# An antibody Fv against a bacterial 4Fe-4S ferredoxin

The starting design is an antibody Fv directed at a bacterial 4Fe-4S ferredoxin, an iron-sulfur binding domain protein.

Target: MKYWRIPLDTDQIQVSKGIVYILEERCKGCGFCIEFCPRDVLEMARHYNVKGYHPPRVKKPEDCVNCHYCETICPDFAIYSVEAPAEPKPSEL

Starting design: VH: QVQLVQSGAEVKKPGASVKVSCKAFGYTSTSRVVHWVRQAPGQGLEWVGWILSYLGGTNYAQKFQGRVTMTRDTSISTAYMELSRLRSDDTAVYYCARPDLSRPLTLIWGQGTMVTVSS VL: DIQMTQSPSSVSASVGDRVTIACRASESINNFLNWYQQRPGKAPQLLIYAASSLQSGVPSRFSGSGSGTDFTLTINSLQPEDFATYYCQQSKLISLTFGGGTKLEIK

Folding the sequences together gives this model.
């Protein structure tokens, strides 16, 4: 059963939510993940990583839908998403 | 709200080239992927490829490799699709489409550009 | 790389009928599926997104269901304006893949 369903919209089923993780040290700053994100979740960071590139950063984490577009397009394997927890958990994710 | 406006209908001879434009109007989210999709008369929708409207990277469906070129002009928020060595079976309506931020994983479509290839 | 198989390719029906259109993906696309309605000479119009969510302004006689690989569009009590072609489209991958379409014709 989908945990995102809003009771007042009984016939609507919302998409999954995701959490984006960025392995900055792998990133070479191509910007593809930022432009491909269909939800505008990412932006170019102002800081440099250890290789001298601007990595992506998450600007709108609430809008991620766990589509995996960012990890699919990344040539450096520097970004991915996982499904956000559907139920509250006191433990770490 | 982003609106996509495409160039007008074209009539071409076999062997010629056609270049269709897609101009984005609205908010500053012009730096999104632009897809091109075509539909021959009485047929289904066929993906041609995509272009990154800011960075310029492209990916074309294998069927169109070597005949399609996608470009853009960021100063006027316009994407282009050029199809060369036209054949009669390239007769179709050509659509551009971009992500719609208001709905998960959906698209905003241009109005379509009819390209007719006839002798 | 995902194949979308849509059935039937056409259906004849009368006003008031209930019609069901199927769409199958060659691999799981979770609920990343859109349905479009297309009238002759017009661009496709979004009808349903995320498998089952109705686009604003779409009548409640339309419904979508399914997840994974098997999806269904249902139209309850057909109206004259519903005679059009319907497409499913996967949105899991960056490249777009469409079903072959279902033409809904008046009987």
């Amino acid at each position: 059963m989908k945990y995102w369903r809003i009771p007042l919209d009984t016939d609507q089923i919302q998409v999954s939510k995701g959490i984006v993780y960025i392995l900055e040290e792998r990133c070479k700053g191509c910007g593809f993940c930022i432009e491909f994100c269909p939800r505008d979740v990412l932006e170019m960071a102002r800081h440099y990583n250890v290789k001298g590139y601007h990595p992506p950063r998450v600007k709108k984490p609430e809008d991620c839908v766990n589509c995996h577009y960012c990890e699919t397009i990344c040539p450096d394997f520097a970004i991915y998403s996982v499904e956000a927890p559907a139920e509250p958990k006191p433990s770490e994710l | 709200q982003v609106q996509l406006v495409q160039s007008g209908a074209e009539v071409k001879k076999p062997g010629a080239s056609v270049k269709v434009s897609c101009k984005a109007f609205g908010y500053t989210s012009t730096s999104r992927v632009v897809h091109w999709v075509r539909q021959a008369p009485g047929q289904g929708l066929e993906w041609v490829g995509w272009i990154l409207s800011y960075l310029g990277g492209t990916n074309y469906a294998q069927k169109f490799q070597g005949r399609v070129t996608m470009t853009r002009d960021t100063s006027i928020s316009t994407a282009y699709m050029e199809l060369s060595r036209l054949r009669s079976d390239d007769t179709a309506v050509y659509y551009c489409a971009r992500p719609d931020l208001s709905r998960p994983l959906t698209l905003i479509w241009g109005q379509g550009t009819m390209v007719t290839v006839s002798s | 790389d995902i194949q979308m198989t849509q059935s039937p390719s056409s259906v004849s029906a009368s006003v008031g009928d209930r019609v069901t259109i199927a769409c199958r993906a060659s691999e799981s696309i979770n609920n990343f599926l859109n349905w479009y309605q297309q009238r002759p000479g017009k661009a496709p119009q979004l009808l349903i997104y995320a498998a089952s969510s109705l686009q604003s302004g779409v009548p409640s006689r339309f419904s979508g269901s399914g997840s994974g690989t098997d999806f269904t569009l249902t139209i309850n009590s057909l109206q004259p304006e519903d005679f059009a072609t319907y497409y499913c489209q996967q949105s899991k991958l960056i490249s777009l893949t469409f079903g072959g379409g279902t033409k809904l014709e008046i009987k």

All structures and changes in binding described here come from computation, not measurement. Residues are numbered sequentially along each chain.

Heavy-chain Trp50, Leu52 and Leu55 cover the target's helical patch around Phe32, Glu35 and Phe36, and the CDR-H2 backbone hydrogen-bonds to that glutamate. CDR-H3 lies across target Pro38 and Arg39, while heavy-chain Arg32 forms a salt bridge with target Asp40. CDR-L3 meets target Phe36 and Tyr69. Each candidate is built on the best design so far, the incumbent, and compared with it.

## Heavy-chain L52H and P99F

L52H replaces a leucine resting on target Phe32, Glu35 and Phe36, and P99F a proline lying against target Pro38. Predicted affinity falls steeply, and the starting design stays. The candidate cannot be placed reliably. A polar imidazole may suit the aromatic patch poorly, or the phenyl ring may crowd Pro38.

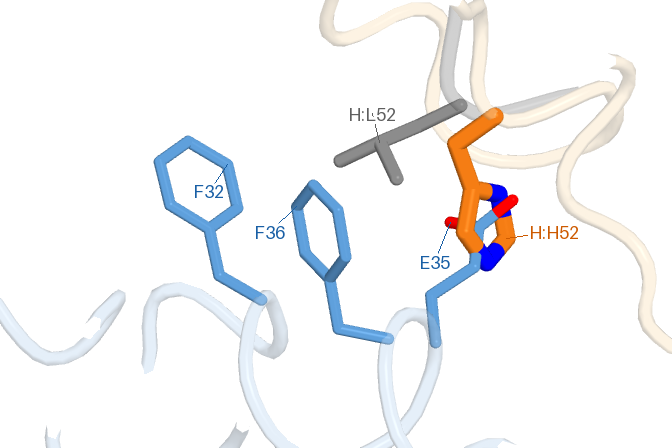
Heavy-chain L52H is overlaid on the earlier pose, with the old side chain gray, the new one orange, and target Phe32, Glu35 and Phe36 blue. Only one of the repeated predictions is pictured each time, with dashes for its possible hydrogen bonds; the text follows the consensus of the predictions, so the two can differ.

## Light-chain K92R

Lys92 of CDR-L3 only grazes target Cys67 and Tyr69. Arginine is predicted to be tolerated, with no real gain, and is not kept. It brushes the same residues and target His68, so the substitution appears to preserve the charge without adding a firm contact.

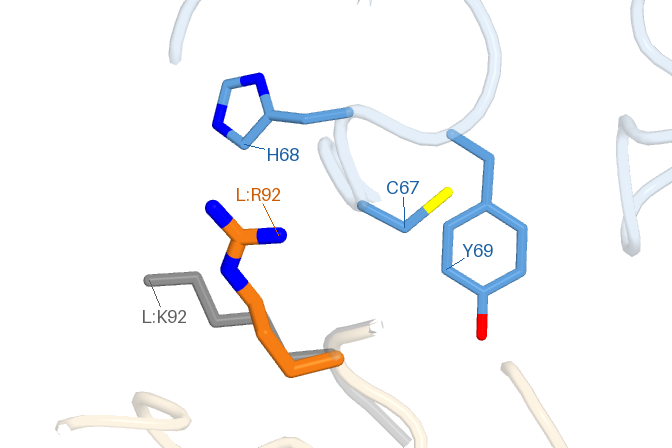
Light-chain K92R is shown with target Cys67, His68 and Tyr69.

## Light-chain I94L

Ile94, also in CDR-L3, sits against target Phe36 and Tyr69. With leucine, predicted affinity rises, and this candidate becomes the incumbent. Leu94 keeps both aromatic partners and reaches target Thr72 and Ile73. Branching one carbon farther from the backbone probably fits this largely nonpolar helical surface better. Elsewhere, light-chain Phe32 gains contact with target His68, and light-chain Tyr49 with target Val15.

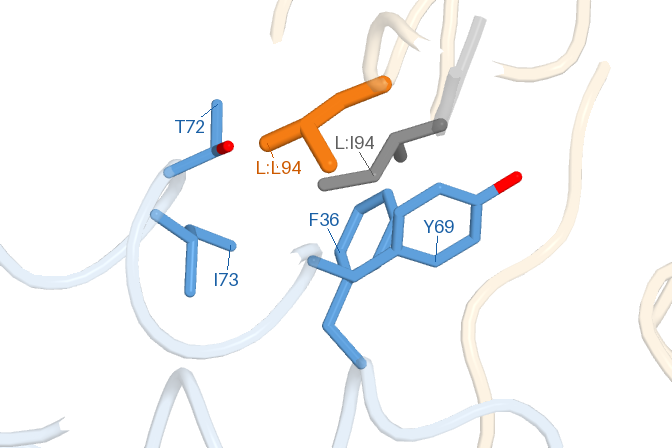
Light-chain I94L is shown among target Phe36, Tyr69, Thr72 and Ile73.

## Heavy-chain P104G

This substitution removes a CDR-H3 proline ring that leans on target Val15 and Arg39. Predicted affinity is essentially unchanged, and the incumbent stays. Glycine retains only a faint contact with Arg39, which suggests that the ring's packing contributes little on balance.

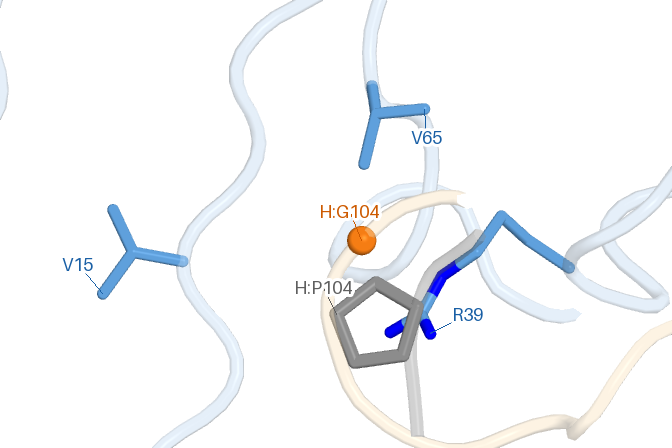
Heavy-chain P104G appears beside target Val15, Arg39 and Val65.

## Heavy-chain S53K and L105K

Ser53 hydrogen-bonds to target Glu35 through both backbone and side chain, and Leu105 lies on target Val65 and Tyr69. Changing both to lysine brings a large predicted loss, and the pair is dropped. No dependable pose emerges. Burying a charge on a nonpolar patch could be responsible, as could crowding around Glu35.

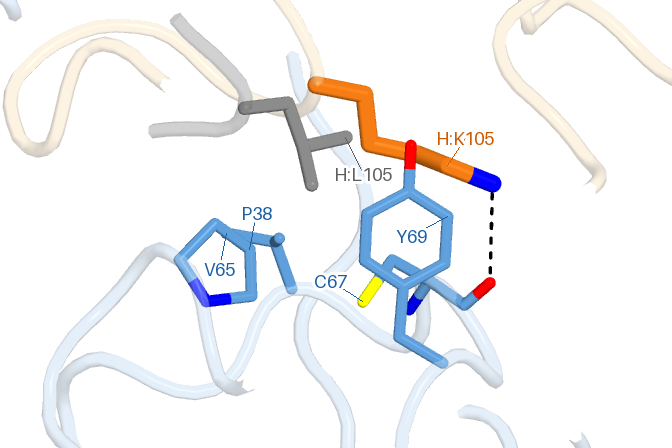
Heavy-chain L105K is drawn with target Pro38, Val65, Cys67 and Tyr69.

## Heavy-chain L55D and light-chain Y49H

Heavy-chain Leu55 covers target Gly31, Phe32 and Glu35, bonding to the last through its backbone. Light-chain Tyr49, in the framework, touches target Val15. The two substitutions are predicted to be severely damaging and are set aside. The binding mode is uncertain. Aspartate would plausibly sacrifice packing and repel Glu35, though the histidine may share the blame.

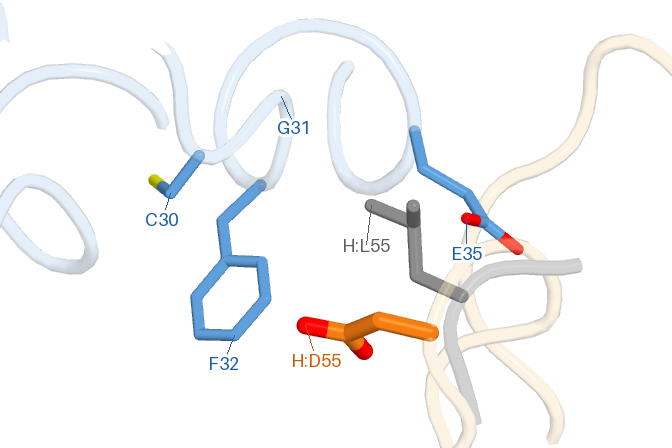
Heavy-chain L55D is overlaid on the earlier pose near target Cys30, Gly31, Phe32 and Glu35.

## Light-chain F32L and S91T

Phe32 of CDR-L1 rests on target Cys67 and His68, while the backbone of Ser91 in CDR-L3 hydrogen-bonds to target Tyr69. The candidate is superior by the score and becomes the incumbent, carrying both substitutions alongside I94L.

Thr91 keeps the backbone bond, but Leu32 has no lasting target contact. Light-chain Asn31 and Ser53 gain hydrogen bonds to target Gln14, the former to its backbone, and light-chain Tyr49 leaves target Val15. The light chain may settle differently with a smaller residue at position 32, but neither substitution can be credited alone.

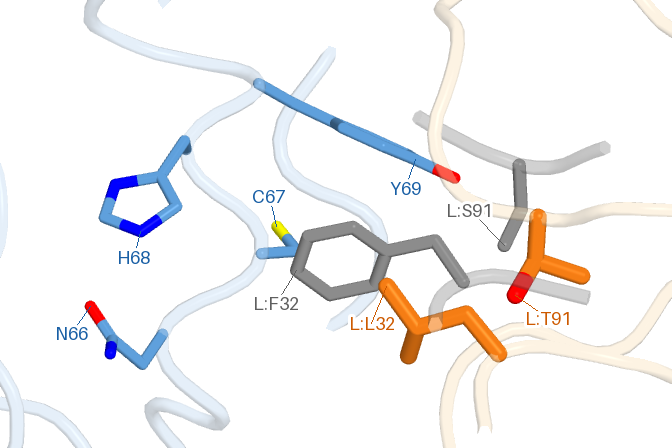
Light-chain F32L and S91T are shown with target Asn66, Cys67, His68 and Tyr69.

## Heavy-chain L101N and light-chain L94Q

Heavy-chain Leu101 lies along target Arg39 and Asp40, with a backbone bond to Arg39. Light-chain Leu94 contacts target Phe36, Tyr69, Thr72 and Ile73. With amides at both positions, predicted affinity falls sharply, and the incumbent stands.

Asn101 and Gln94 bond to the target backbone at Pro38 and Phe36, respectively. However, the packing at position 101 disappears, Gln94 misses Thr72 and Ile73, and heavy-chain Thr30 loses the hydrogen bonds it makes to target Asp40 and Leu42 in the incumbent. The new polar contacts apparently do not repay these losses.

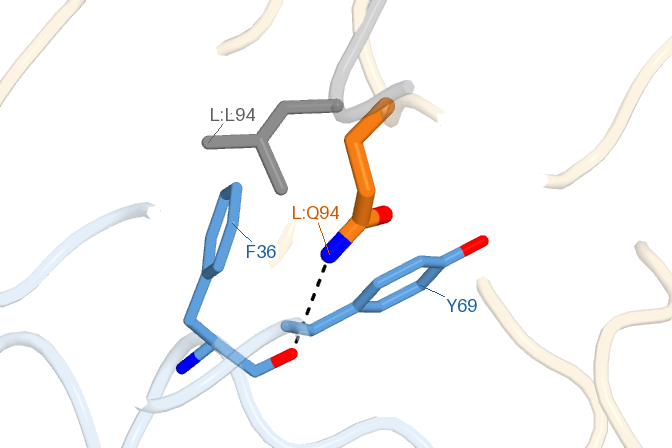
Light-chain L94Q is shown by target Phe36 and Tyr69, with the old binder overlaid on the new pose.

## Heavy-chain S31R and S102E

Ser31 of CDR-H1 hydrogen-bonds to the backbone of target Cys37, whereas Ser102 of CDR-H3 just skims target Arg39. The candidate is inferior by the score and is not adopted. Arg31 only brushes target Glu35, and Glu102 forms no salt bridge with Arg39. Heavy-chain Arg32 pairs with target Asp40 while its neighbor Thr30 releases Asp40 and Leu42, suggesting an unfavorable rearrangement of CDR-H1.

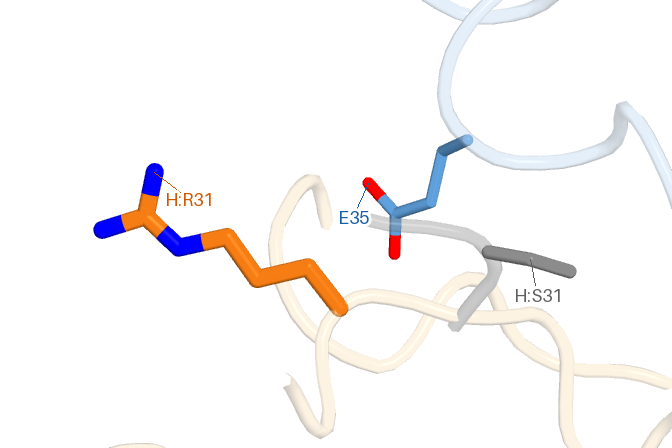
Heavy-chain S31R is shown near target Glu35, with the old binder overlaid on the new pose.

## Heavy-chain S31L

Here the serine that bonds to target Cys37 is changed alone. The result is a predicted loss, so serine stays. Leucine finds no stable partner, and heavy-chain Thr30 again loses its bonds, although heavy-chain Arg32 engages target Cys37 and Asp40. The small hydroxyl side chain probably helps hold CDR-H1 against the target backbone.

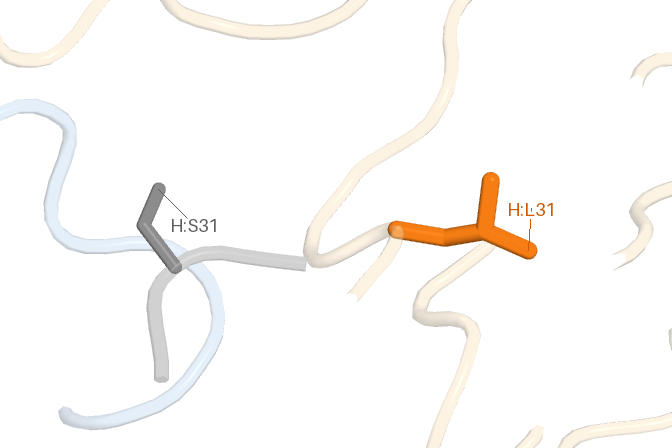
Heavy-chain S31L is shown with the old binder overlaid on the new pose and no target residue near enough to draw.

## Heavy-chain S53K and R103L

The backbone of Ser53 bonds to target Glu35, and Arg103 makes only glancing contact with target Arg39. Together the substitutions are predicted to be strongly damaging, and neither is kept. Leu103 remains peripheral. Lys53 loses the bond and hardly meets Glu35 despite its opposite charge, while heavy-chain Thr30 and Ser31 also lose hydrogen bonds. Heavy-chain Tyr54 does gain packing against Glu35. Lysine may be too long for this site, though its effect is not isolated.

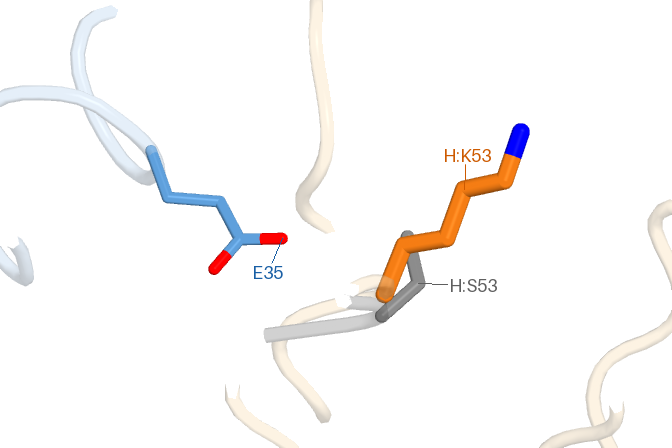
Heavy-chain S53K is drawn with target Glu35.

## Heavy-chain S53N and light-chain L94F

This candidate alters the same serine beside target Glu35, along with the leucine that spans target Phe36, Tyr69, Thr72 and Ile73. It is far inferior by the score and is discarded. No trustworthy pose is available to explain why. Both replacements are larger, so crowding at either site is possible.

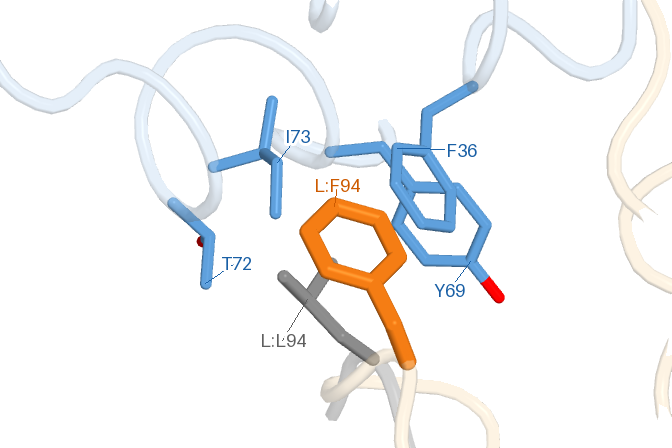
Light-chain L94F appears with target Phe36, Tyr69, Thr72 and Ile73.

## Light-chain Y49R

In the incumbent, framework Tyr49 has no persistent contact with the target. Predicted affinity falls with arginine, and tyrosine is retained. Arg49 grazes target Gln14, and light-chain Asn31 loses its bond to that residue. Heavy-chain Pro104 and Leu105 also come away from target Arg39 and Cys67, respectively. The tyrosine may therefore support neighboring loops.

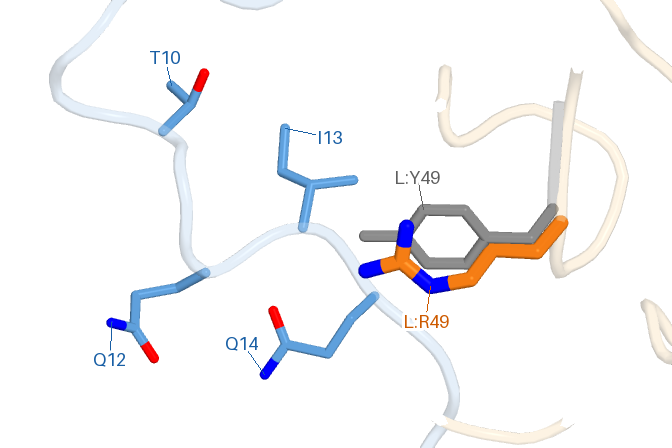
Light-chain Y49R is shown near target Thr10, Gln12, Ile13 and Gln14.

## Light-chain K92Q

K92Q removes the charge from a side chain at the fringe of target Cys67 and Tyr69. It is predicted to be damaging and is not carried forward. Gln92 only skims Tyr69, while in the heavy chain the Thr30 bonds give way to a salt bridge between Arg32 and target Asp40. Since arginine is tolerated at position 92, positive charge may matter, but the local contacts do not show why.

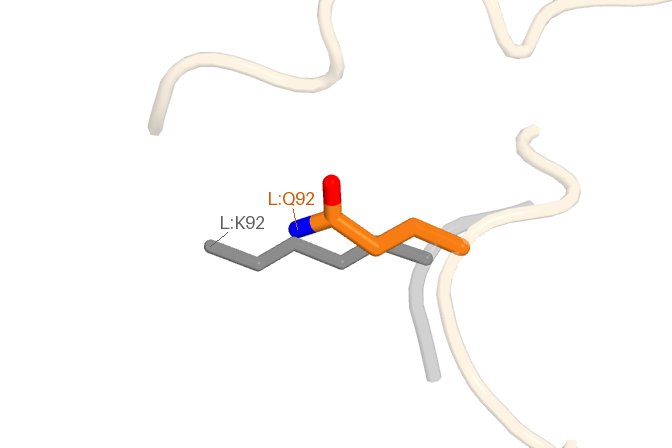
Light-chain K92Q is shown with no target residue close enough to draw.

## Light-chain L94D

Aspartate replaces the leucine lying against target Phe36, Tyr69, Thr72 and Ile73. The predicted loss is large, and the incumbent holds. The complex cannot be modelled with confidence. A short carboxylate side chain would likely give up nonpolar packing and be costly to strip of water here.

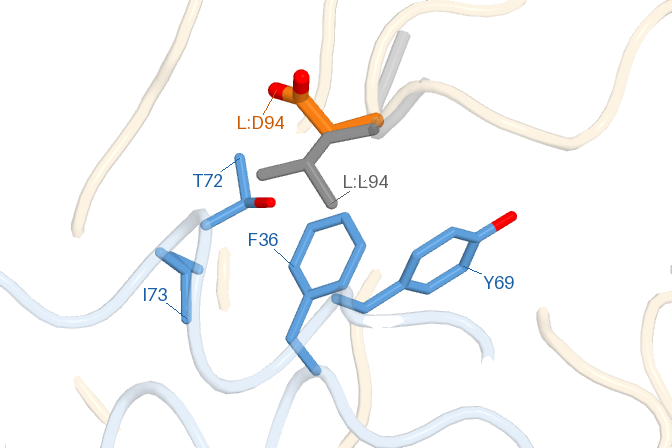
Light-chain L94D is overlaid on the earlier pose among target Phe36, Tyr69, Thr72 and Ile73.

## Heavy-chain S31M and light-chain K92L

Nonpolar residues replace the serine bonded to target Cys37 and the lysine bordering target Cys67 and Tyr69. Predicted affinity falls greatly, and both substitutions are rejected. Met31 scarcely reaches target Glu35, and Leu92 only brushes Tyr69. Heavy-chain Thr30 loses its bonds to target Asp40 and Leu42. Heavy-chain Arg32 engages target Ile34 and Asp40 but approaches the like charge of target Lys59. The costs seen separately at positions 31 and 92 may be adding up.

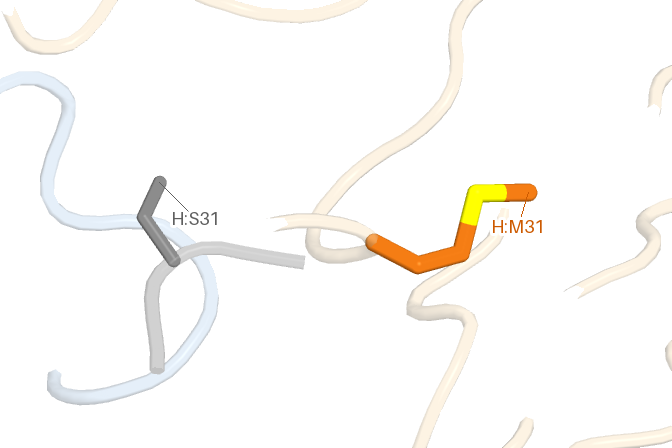
Heavy-chain S31M is shown with the old binder overlaid on the new pose and no target residue within drawing range.

## The final design and what the target favors

The best design carries light-chain F32L, S91T and I94L. It is far superior to the start by the score, and its interface is predicted with confidence.

Final design: VH: QVQLVQSGAEVKKPGASVKVSCKAFGYTSTSRVVHWVRQAPGQGLEWVGWILSYLGGTNYAQKFQGRVTMTRDTSISTAYMELSRLRSDDTAVYYCARPDLSRPLTLIWGQGTMVTVSS VL: DIQMTQSPSSVSASVGDRVTIACRASESINNLLNWYQQRPGKAPQLLIYAASSLQSGVPSRFSGSGSGTDFTLTINSLQPEDFATYYCQQTKLLSLTFGGGTKLEIK

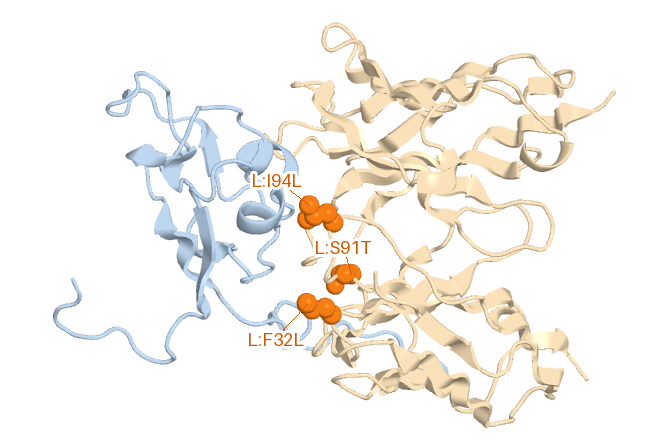
The whole complex shows the target in pale blue and the binder in pale orange, with light-chain F32L, S91T and I94L as orange spheres.

The predictions favor a well-fitted nonpolar cover over target Phe32, Phe36, Pro38, Tyr69 and Ile73, supplied by heavy-chain Val33, Trp50, Leu52, Leu55, Pro99 and Leu105 and light-chain Leu94. The evidence is clearest at position 94, where leucine surpasses isoleucine and aspartate is strongly disfavored. Heavy-chain Pro104 appears dispensable.

Around this core, they favor small polar side chains and backbone hydrogen bonds. Heavy-chain Thr30 engages target Asp40, Leu42 and Lys59, heavy-chain Ser31 bonds to target Cys37, and the CDR-H2 backbone from Ser53 to Leu55 holds target Glu35. In the light chain, they favor Leu32 together with Thr91, hydrogen bonds to target Gln14, tyrosine over arginine at position 49, and a positive charge at position 92.

They argue against polar or charged groups in the nonpolar cover and larger residues at heavy-chain positions 31 and 53, although much of that evidence comes from paired substitutions. A new salt bridge or hydrogen bond does not ensure a predicted gain when existing contacts are lost along the way.